# A nanobody against an archaeal signal peptidase I

A loop isoleucine stood out at this site on an archaeal signal peptidase I, offering the nanobody both a hydrophobic side chain and a backbone open to hydrogen bonding.

Target sequence: MEVLKGNFNEGNEKHRGWIIGHFIDEKSPFHSKDFEIKWGRYKKGDSKISIGKNLKSETLTIMIHGRLKIIFPEYKKTFILDKEGDYLFFPKNISHSWVAEEDCMIIGIRWPSIPNDQKIV

Starting nanobody (VHH): QVQLQESGGGLVQAGGSLKLSCTASGLTLRRYGLGWFRQIARKKREFVASIVVHDLIKNYLDSVKGRFIISRDDAKNTLYLQMNSLKPEDTAVYYCAAISPDGELVRQENFDYWGQGTQVTVSS

Backbone model:
Amino acid sequence: MEVLKGNFNEGNEKHRGWIIGHFIDEKSPFHSKDFEIKWGRYKKGDSKISIGKNLKSETLTIMIHGRLKIIFPEYKKTFILDKEGDYLFFPKNISHSWVAEEDCMIIGIRWPSIPNDQKIV
Amino acid sequence: QVQLQESGGGLVQAGGSLKLSCTASGLTLRRYGLGWFRQIARKKREFVASIVVHDLIKNYLDSVKGRFIISRDDAKNTLYLQMNSLKPEDTAVYYCAAISPDGELVRQENFDYWGQGTQVTVSS
């Protein structure tokens, strides 16, 4: 396997910021069924349009910079990530949504990486 | 056939108010993200306000924040924009738009359905 160098700010629109996972070509070193990773660069006002749910995967969101609000309607809870290193973990089957309250950069990780695991509530 | 139709535009003096409505046919708005955009003469269409995740997340263009109020009535399949303290700079054609519930970027290029527009003219 050759060493690869690149920049995820370039060419990641194909999978809406998801850079590793089951949806990547099987011959790529970035293909994986064990986890998926999102390079989430958002502008103020970007948001999840609806309430979503991951049926089997767990989620970790890591804040690099900016301000992200994550909402859990079923639990009437809201969390703000706004400091470098802030994180939010949530388990499978939890209804959630989010909005970028400022321009921000996050890394999102879900495991395992499963086709058709996301449901709109 | 999906159609969005704006109403409530017109001529108003500076400092006045208007309430825009947007109704849909062929589409149930309930699960969609909804927004208002405007086009000032000969300029690019610009974002004005959005309401997504039902009514839990609302965003506004900075210059209208505190003066404009976006709301929705899902039972009437209708989106609203209450415009208060209107200024001549608010003169524009106003468009309503809807974005698919499986989307995530509230940006002009991601809205799937657009209305025909309604003119708002604010005289000095």

All structures and binding outcomes here came from computed interfaces, with no experiment behind them. Residues were numbered sequentially along each chain, not by an antibody scheme.

In the starting model, that isoleucine, target Ile49, was held between the binder's CDR2 and CDR3. CDR2 extended toward target Ile51 and Ile71, CDR3 covered target Tyr42 and Asp46, and the binder's framework Asp62 formed a salt bridge with target Lys44.

## CDR3 and the margins of CDR2

Trial 1 combined P101K and Q108K in CDR3. The backbone of binder Pro101 had hydrogen-bonded to target Ser50, while Gln108 had no lasting partner. The pair was predicted to weaken binding greatly. The variant could not be placed reliably on the target, so contacts offered no explanation, although losing proline may have loosened the loop.

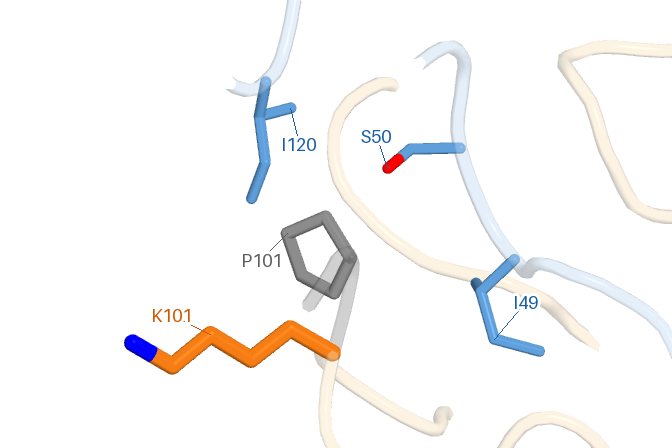
P101K overlaid on the earlier pose near target Ile49, Ser50 and Ile120, with the old side chain gray, the new one orange and target residues blue. Throughout, dashed lines are the polar contacts of just the one model drawn; only those that persist from model to model count as bonds in the text.

Trial 2 paired K58T in CDR2 with Q108K. Neither original residue had engaged the target consistently. These mutations were expected to reduce affinity relative to the start. No dependable bound arrangement emerged, hinting that residues outside the contact surface could matter indirectly.

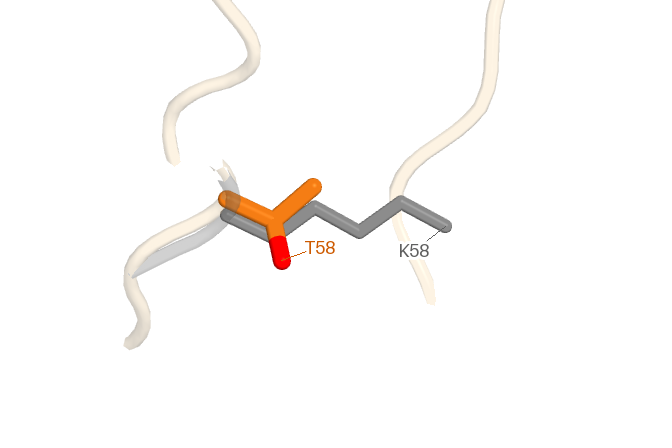
K58T on the binder, with no target residue near enough to be drawn.

Trial 3 introduced H54S and L105I. In CDR2, binder His54 had grazed target Ile51, and in CDR3, Leu105 had rested against target Tyr42 and Asp46. Binding was predicted to weaken. The nanobody's placement became uncertain, and neither mutation could be singled out.

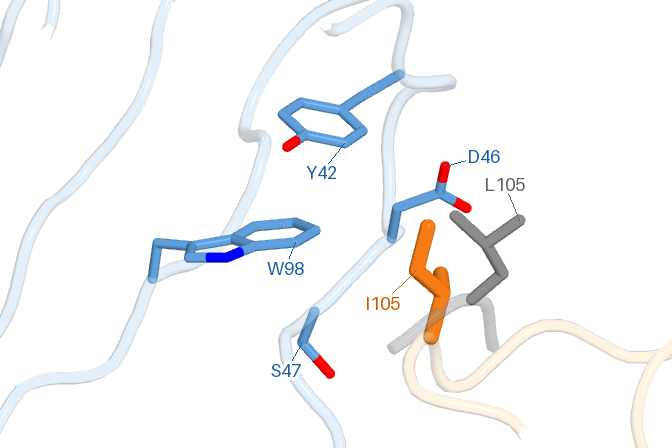
L105I beside target Tyr42, Asp46, Ser47 and Trp98.

In trial 4, K58T accompanied L105I, replacing the unengaged lysine and the leucine that lay on target Tyr42 and Asp46. A large reduction in affinity was expected, and again there was no trustworthy pose. Both new side chains branched close to the backbone, which may have altered loop shape.

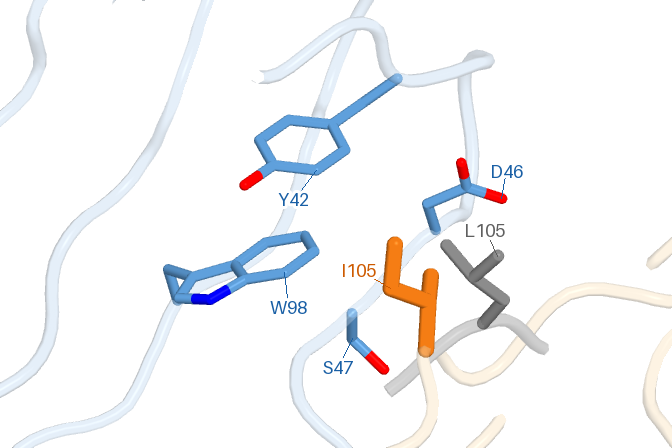
L105I with target Tyr42, Asp46, Ser47 and Trp98 around it.

Trial 5 joined H54S to P101K, changing the binder's light touch on target Ile51 and its backbone partner for target Ser50. This combination was predicted to weaken binding sharply. The modelled complex was too uncertain to show why, and the starting design remained the running best.

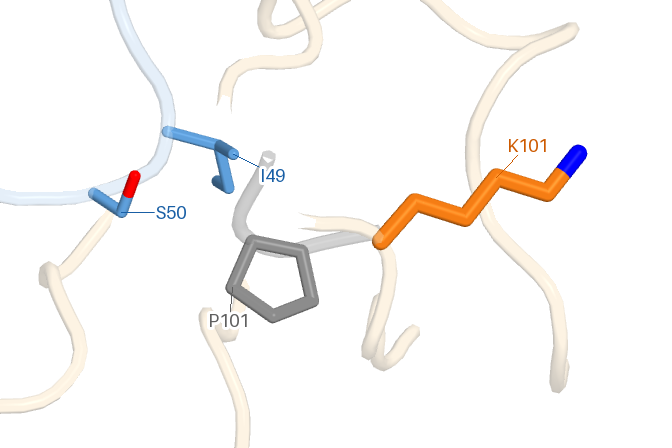
P101K near target Ile49 and Ser50.

Trial 6 made G103S and L105I together. Binder Gly103 had shared a backbone hydrogen bond with target Ile49, and Leu105 had covered target Tyr42 and Asp46. The pair was expected to enhance affinity, and it became the running best.

Ile105 kept the leucine's partners and added target Trp98, while Ser103 only brushed target Arg16 and Ile49. CDR2 also shifted: His54 and Ile57 replaced Val53 against target Ile51, and binder Asn59 hydrogen-bonded to the backbone of target Gly45, though some packing on target Ser97 and Val99 was lost. Since L105I had fared poorly with other partners, its fit against the aromatic rings may have depended on a loop reshaped by serine. Neither mutation was tested alone.

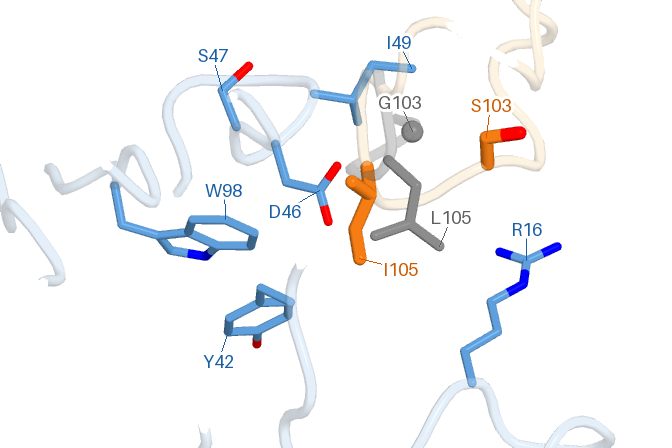
L105I and G103S among target Arg16, Tyr42, Asp46, Ile49 and Trp98.

## CDR2 along target Ile49 and Ile51

Trial 7 tested L56I, at a binder leucine lying against target Ile51 and Pro73. The mutation was predicted to weaken binding and was not kept. Ile56 retained Ile51 but lost Pro73. Nearby, binder Val53 lost its backbone bond and packing with target Ile49, and binder His54 left Ile51. Moving the branch toward the backbone probably shortened the side chain's useful reach and disturbed its neighbors.

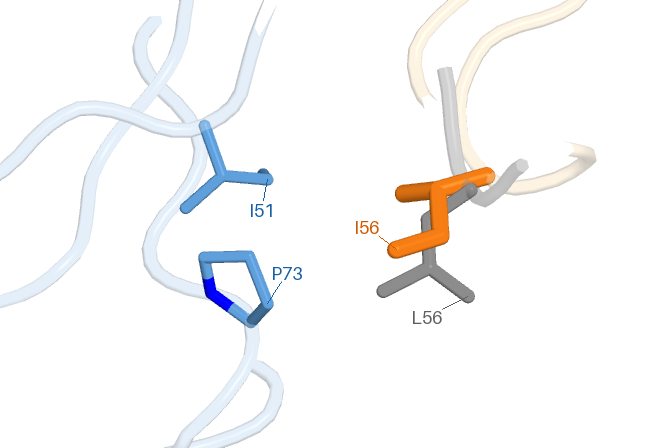
L56I next to target Ile51 and Pro73.

Trial 8, V52G, removed a binder side chain that had leaned on target Ile49. Binding was predicted to strengthen, and V52G joined G103S and L105I in the running best. Gly52 scarcely met Ile49, but binder His54, Leu56 and Asn59 gained packing on target Pro73, Ile71 and Gly45, respectively. Binder Ile57 gave up target Ile51 and Ile71. Glycine's small size and backbone freedom may have let the rest of CDR2 settle more favorably.

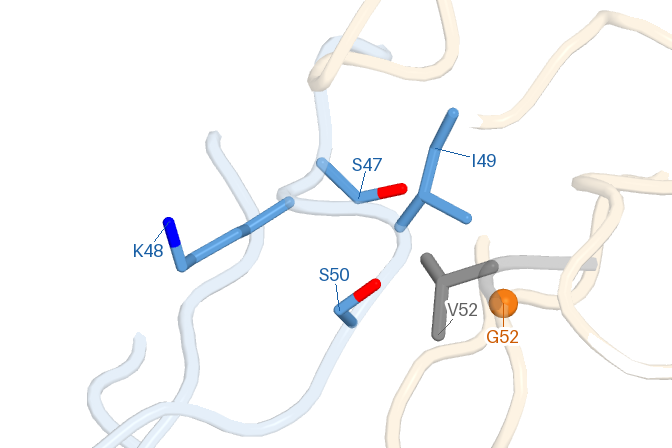
V52G beside target Ser47, Lys48, Ile49 and Ser50.

## CDR3 and the charged rim

Trial 9 applied P101K alone, where binder Pro101 now only skimmed target Ile49. It was expected to reduce affinity. Lys101 found no stable partner, and although binder Ile57 gained target Ser50, His54 and Leu56 in CDR2 lost target Pro73 and Ile71. Every variant carrying this lysine had fared poorly, consistent with proline supporting the loop's shape.

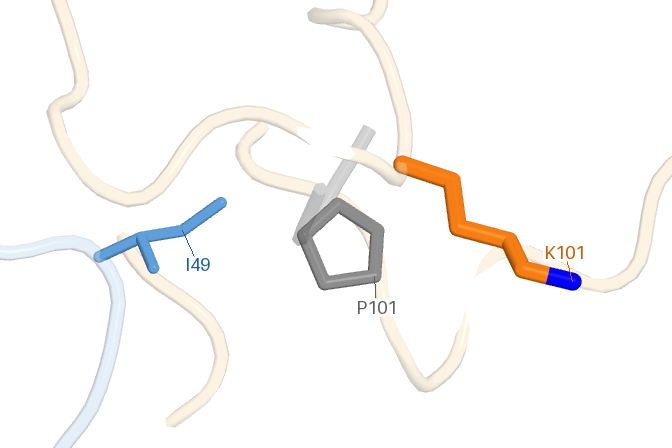
P101K alongside target Ile49.

Trial 10 combined D102H and R107K. Binder Asp102 had lightly touched target Arg16. Binder Arg107 had formed a salt bridge with target Asp46 and lain against both it and Lys43, despite the lysine's like charge. The prediction was for much weaker binding. His102 made a backbone hydrogen bond to Arg16, and Lys107 kept the salt bridge but lost the packing. Arginine's broad, flat end may have supplied more than charge, though placing histidine instead of an acid near Arg16 could also have contributed.

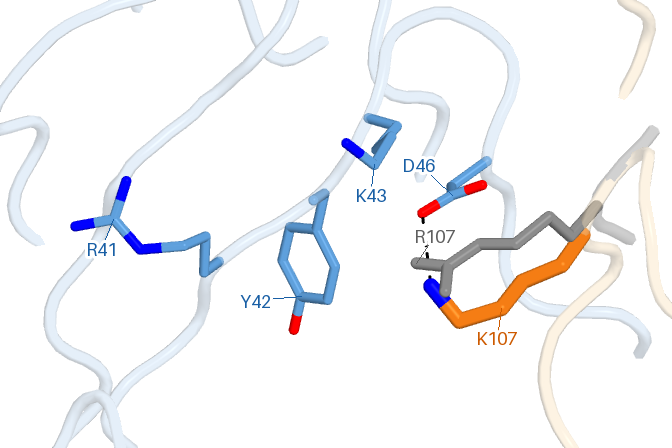
R107K near target Arg41, Tyr42, Lys43 and Asp46.

Trial 11 made R31G and E104S. In CDR1, Arg31 had glancing contact with target Ile49 and Ile120. Binder Glu104, originally paired with target Lys38 and Ser47, by now had a salt bridge to target Arg16 and a backbone bond to Ile49. Together the mutations were expected to reduce affinity. Gly31 had no regular contact, and Ser104 preserved only the backbone bond. Losing the charge pair was a plausible cause, but was not separated from the CDR1 change.

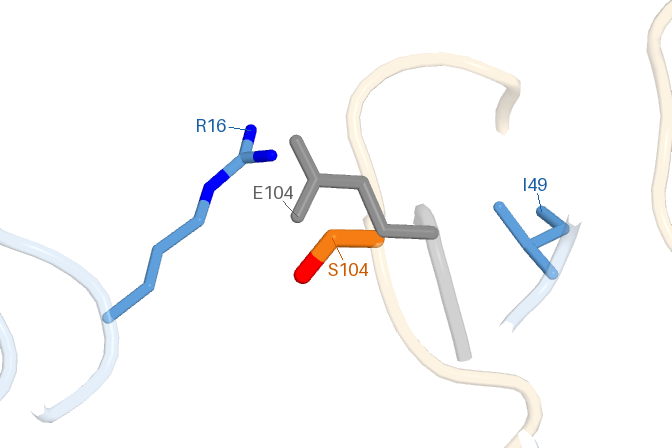
E104S with target Arg16 and Ile49.

## CDR1 beside target Ile49

Trial 12 tested G33S, at a binder glycine just within reach of target Ile49. This small addition was predicted to weaken binding severely. No reliable pose remained, suggesting that the position had little spare room or needed glycine's backbone geometry.

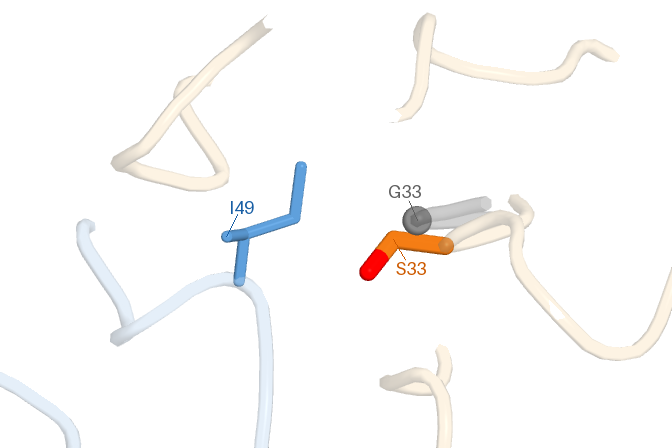
G33S near target Ile49.

Trial 13 placed an aromatic ring at the same marginal contact with target Ile49, through G33Y. Affinity was expected to fall steeply, and the binding arrangement was again unresolved. With both small and large replacements disfavored, the absence of a side chain seemed to matter, and Gly33 stayed.

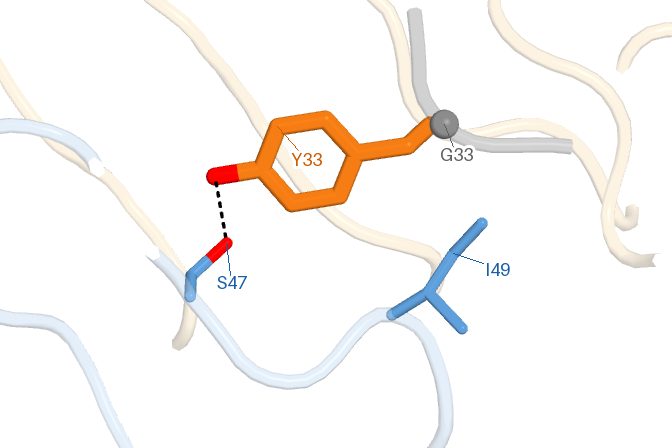
G33Y near target Ser47 and Ile49.

## CDR2 across the target's strands and loop

Trial 14 made I57F, enlarging a binder residue that had sat against target Ser97. The mutation was predicted to weaken binding. Phe57 spread over target Ser47, Ile71, Ser97, Trp98 and Val99. However, binder His54 lost target Ile51 and Pro73, and binder Leu56 traded target Ile71 for Ser50, Ile51 and Ser97. The ring apparently gained its contacts at the expense of the surrounding loop's fit.

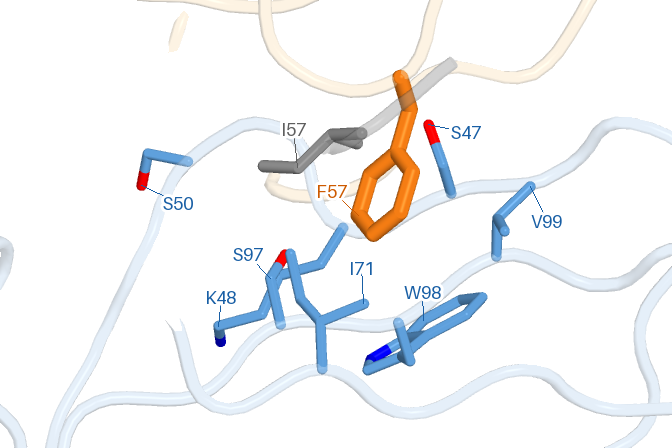
I57F among target Ser47, Ile71, Ser97, Trp98 and Val99.

Trial 15 paired Y32F with N59Q. Binder Tyr32 had grazed target Ile49, while binder Asn59 had contacted target Gly45 and Val99 and hydrogen-bonded to the Gly45 backbone. Reduced affinity was expected, leaving the running best unchanged. Phe32 kept the faint contact, and Gln59 kept the packing but moved its hydrogen bond to the backbone of target Ala100. The longer amide may have fitted less well, though the missing tyrosine hydroxyl could also have mattered.

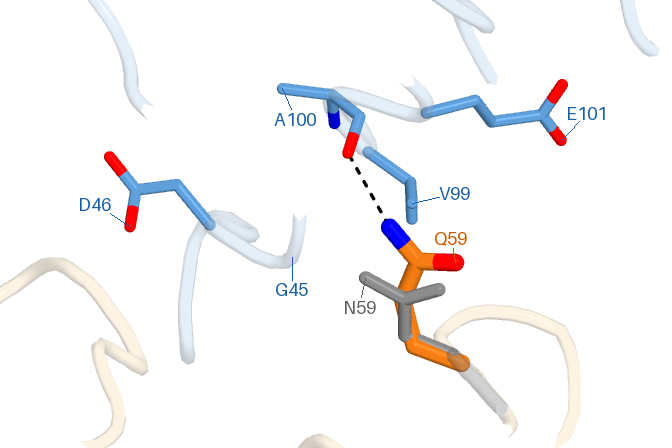
N59Q near target Gly45, Val99 and Ala100.

Trial 16 combined V53L and Q108K. Binder Val53 had lain along target Ile49, Ser50 and Ile51, bonding backbone to backbone with Ile49. Binder Gln108 had by now come into faint contact with target Lys44 and Gly45. The pair was predicted to strengthen binding and was carried forward.

Leu53 retained the backbone bond and the packing on Ile49 and Ser50 but left Ile51. Binder Ile57 gained target Ser50 and Ile51, binder His54 lost target Pro73, and Lys108 had no persistent partner. Repacking around the leucine was a reasonable explanation, although neither mutation was isolated.

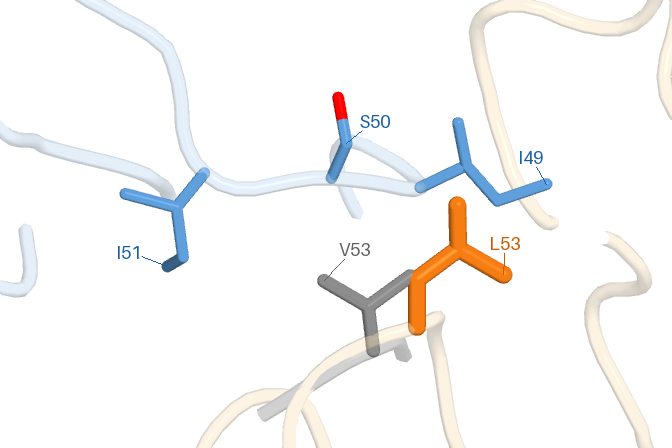
V53L along target Ile49, Ser50 and Ile51.

## The whole interface

The overall best design carried V52G, V53L, G103S, L105I and Q108K, which together were expected to enhance affinity greatly over the start.

Final nanobody: QVQLQESGGGLVQAGGSLKLSCTASGLTLRRYGLGWFRQIARKKREFVASIGLHDLIKNYLDSVKGRFIISRDDAKNTLYLQMNSLKPEDTAVYYCAAISPDSEIVRKENFDYWGQGTQVTVSS

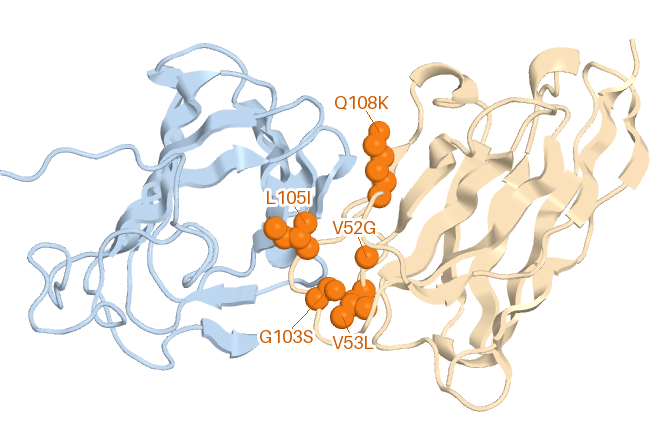
The final complex, with the target pale blue, the binder pale orange and side chains that differ from the start as orange spheres.

The predictions favored a binder that paired its backbone with the target's, through Leu53 and Glu104 to target Ile49 and through Val106 to target Ser47. Around those bonds they favored aliphatic side chains: Leu56 on target Ile71 and Pro73, Ile57 on target Ser50, Ile51 and Ser97, and Ile105, in company with Ser103, on target Tyr42 and Trp98. The preferred rim had binder acids at 62 and 104 facing target Lys44 and Arg16, arginine at 107 facing target Asp46, and asparagine at 59 beside target Gly45.

Lightly contacting binder positions also counted, with glycine favored at 33 and 52 and proline over lysine at 101. The clearest changes to avoid were a side chain at 33, isoleucine at 56 and phenylalanine at 57, whose extra contacts came with weaker predicted binding.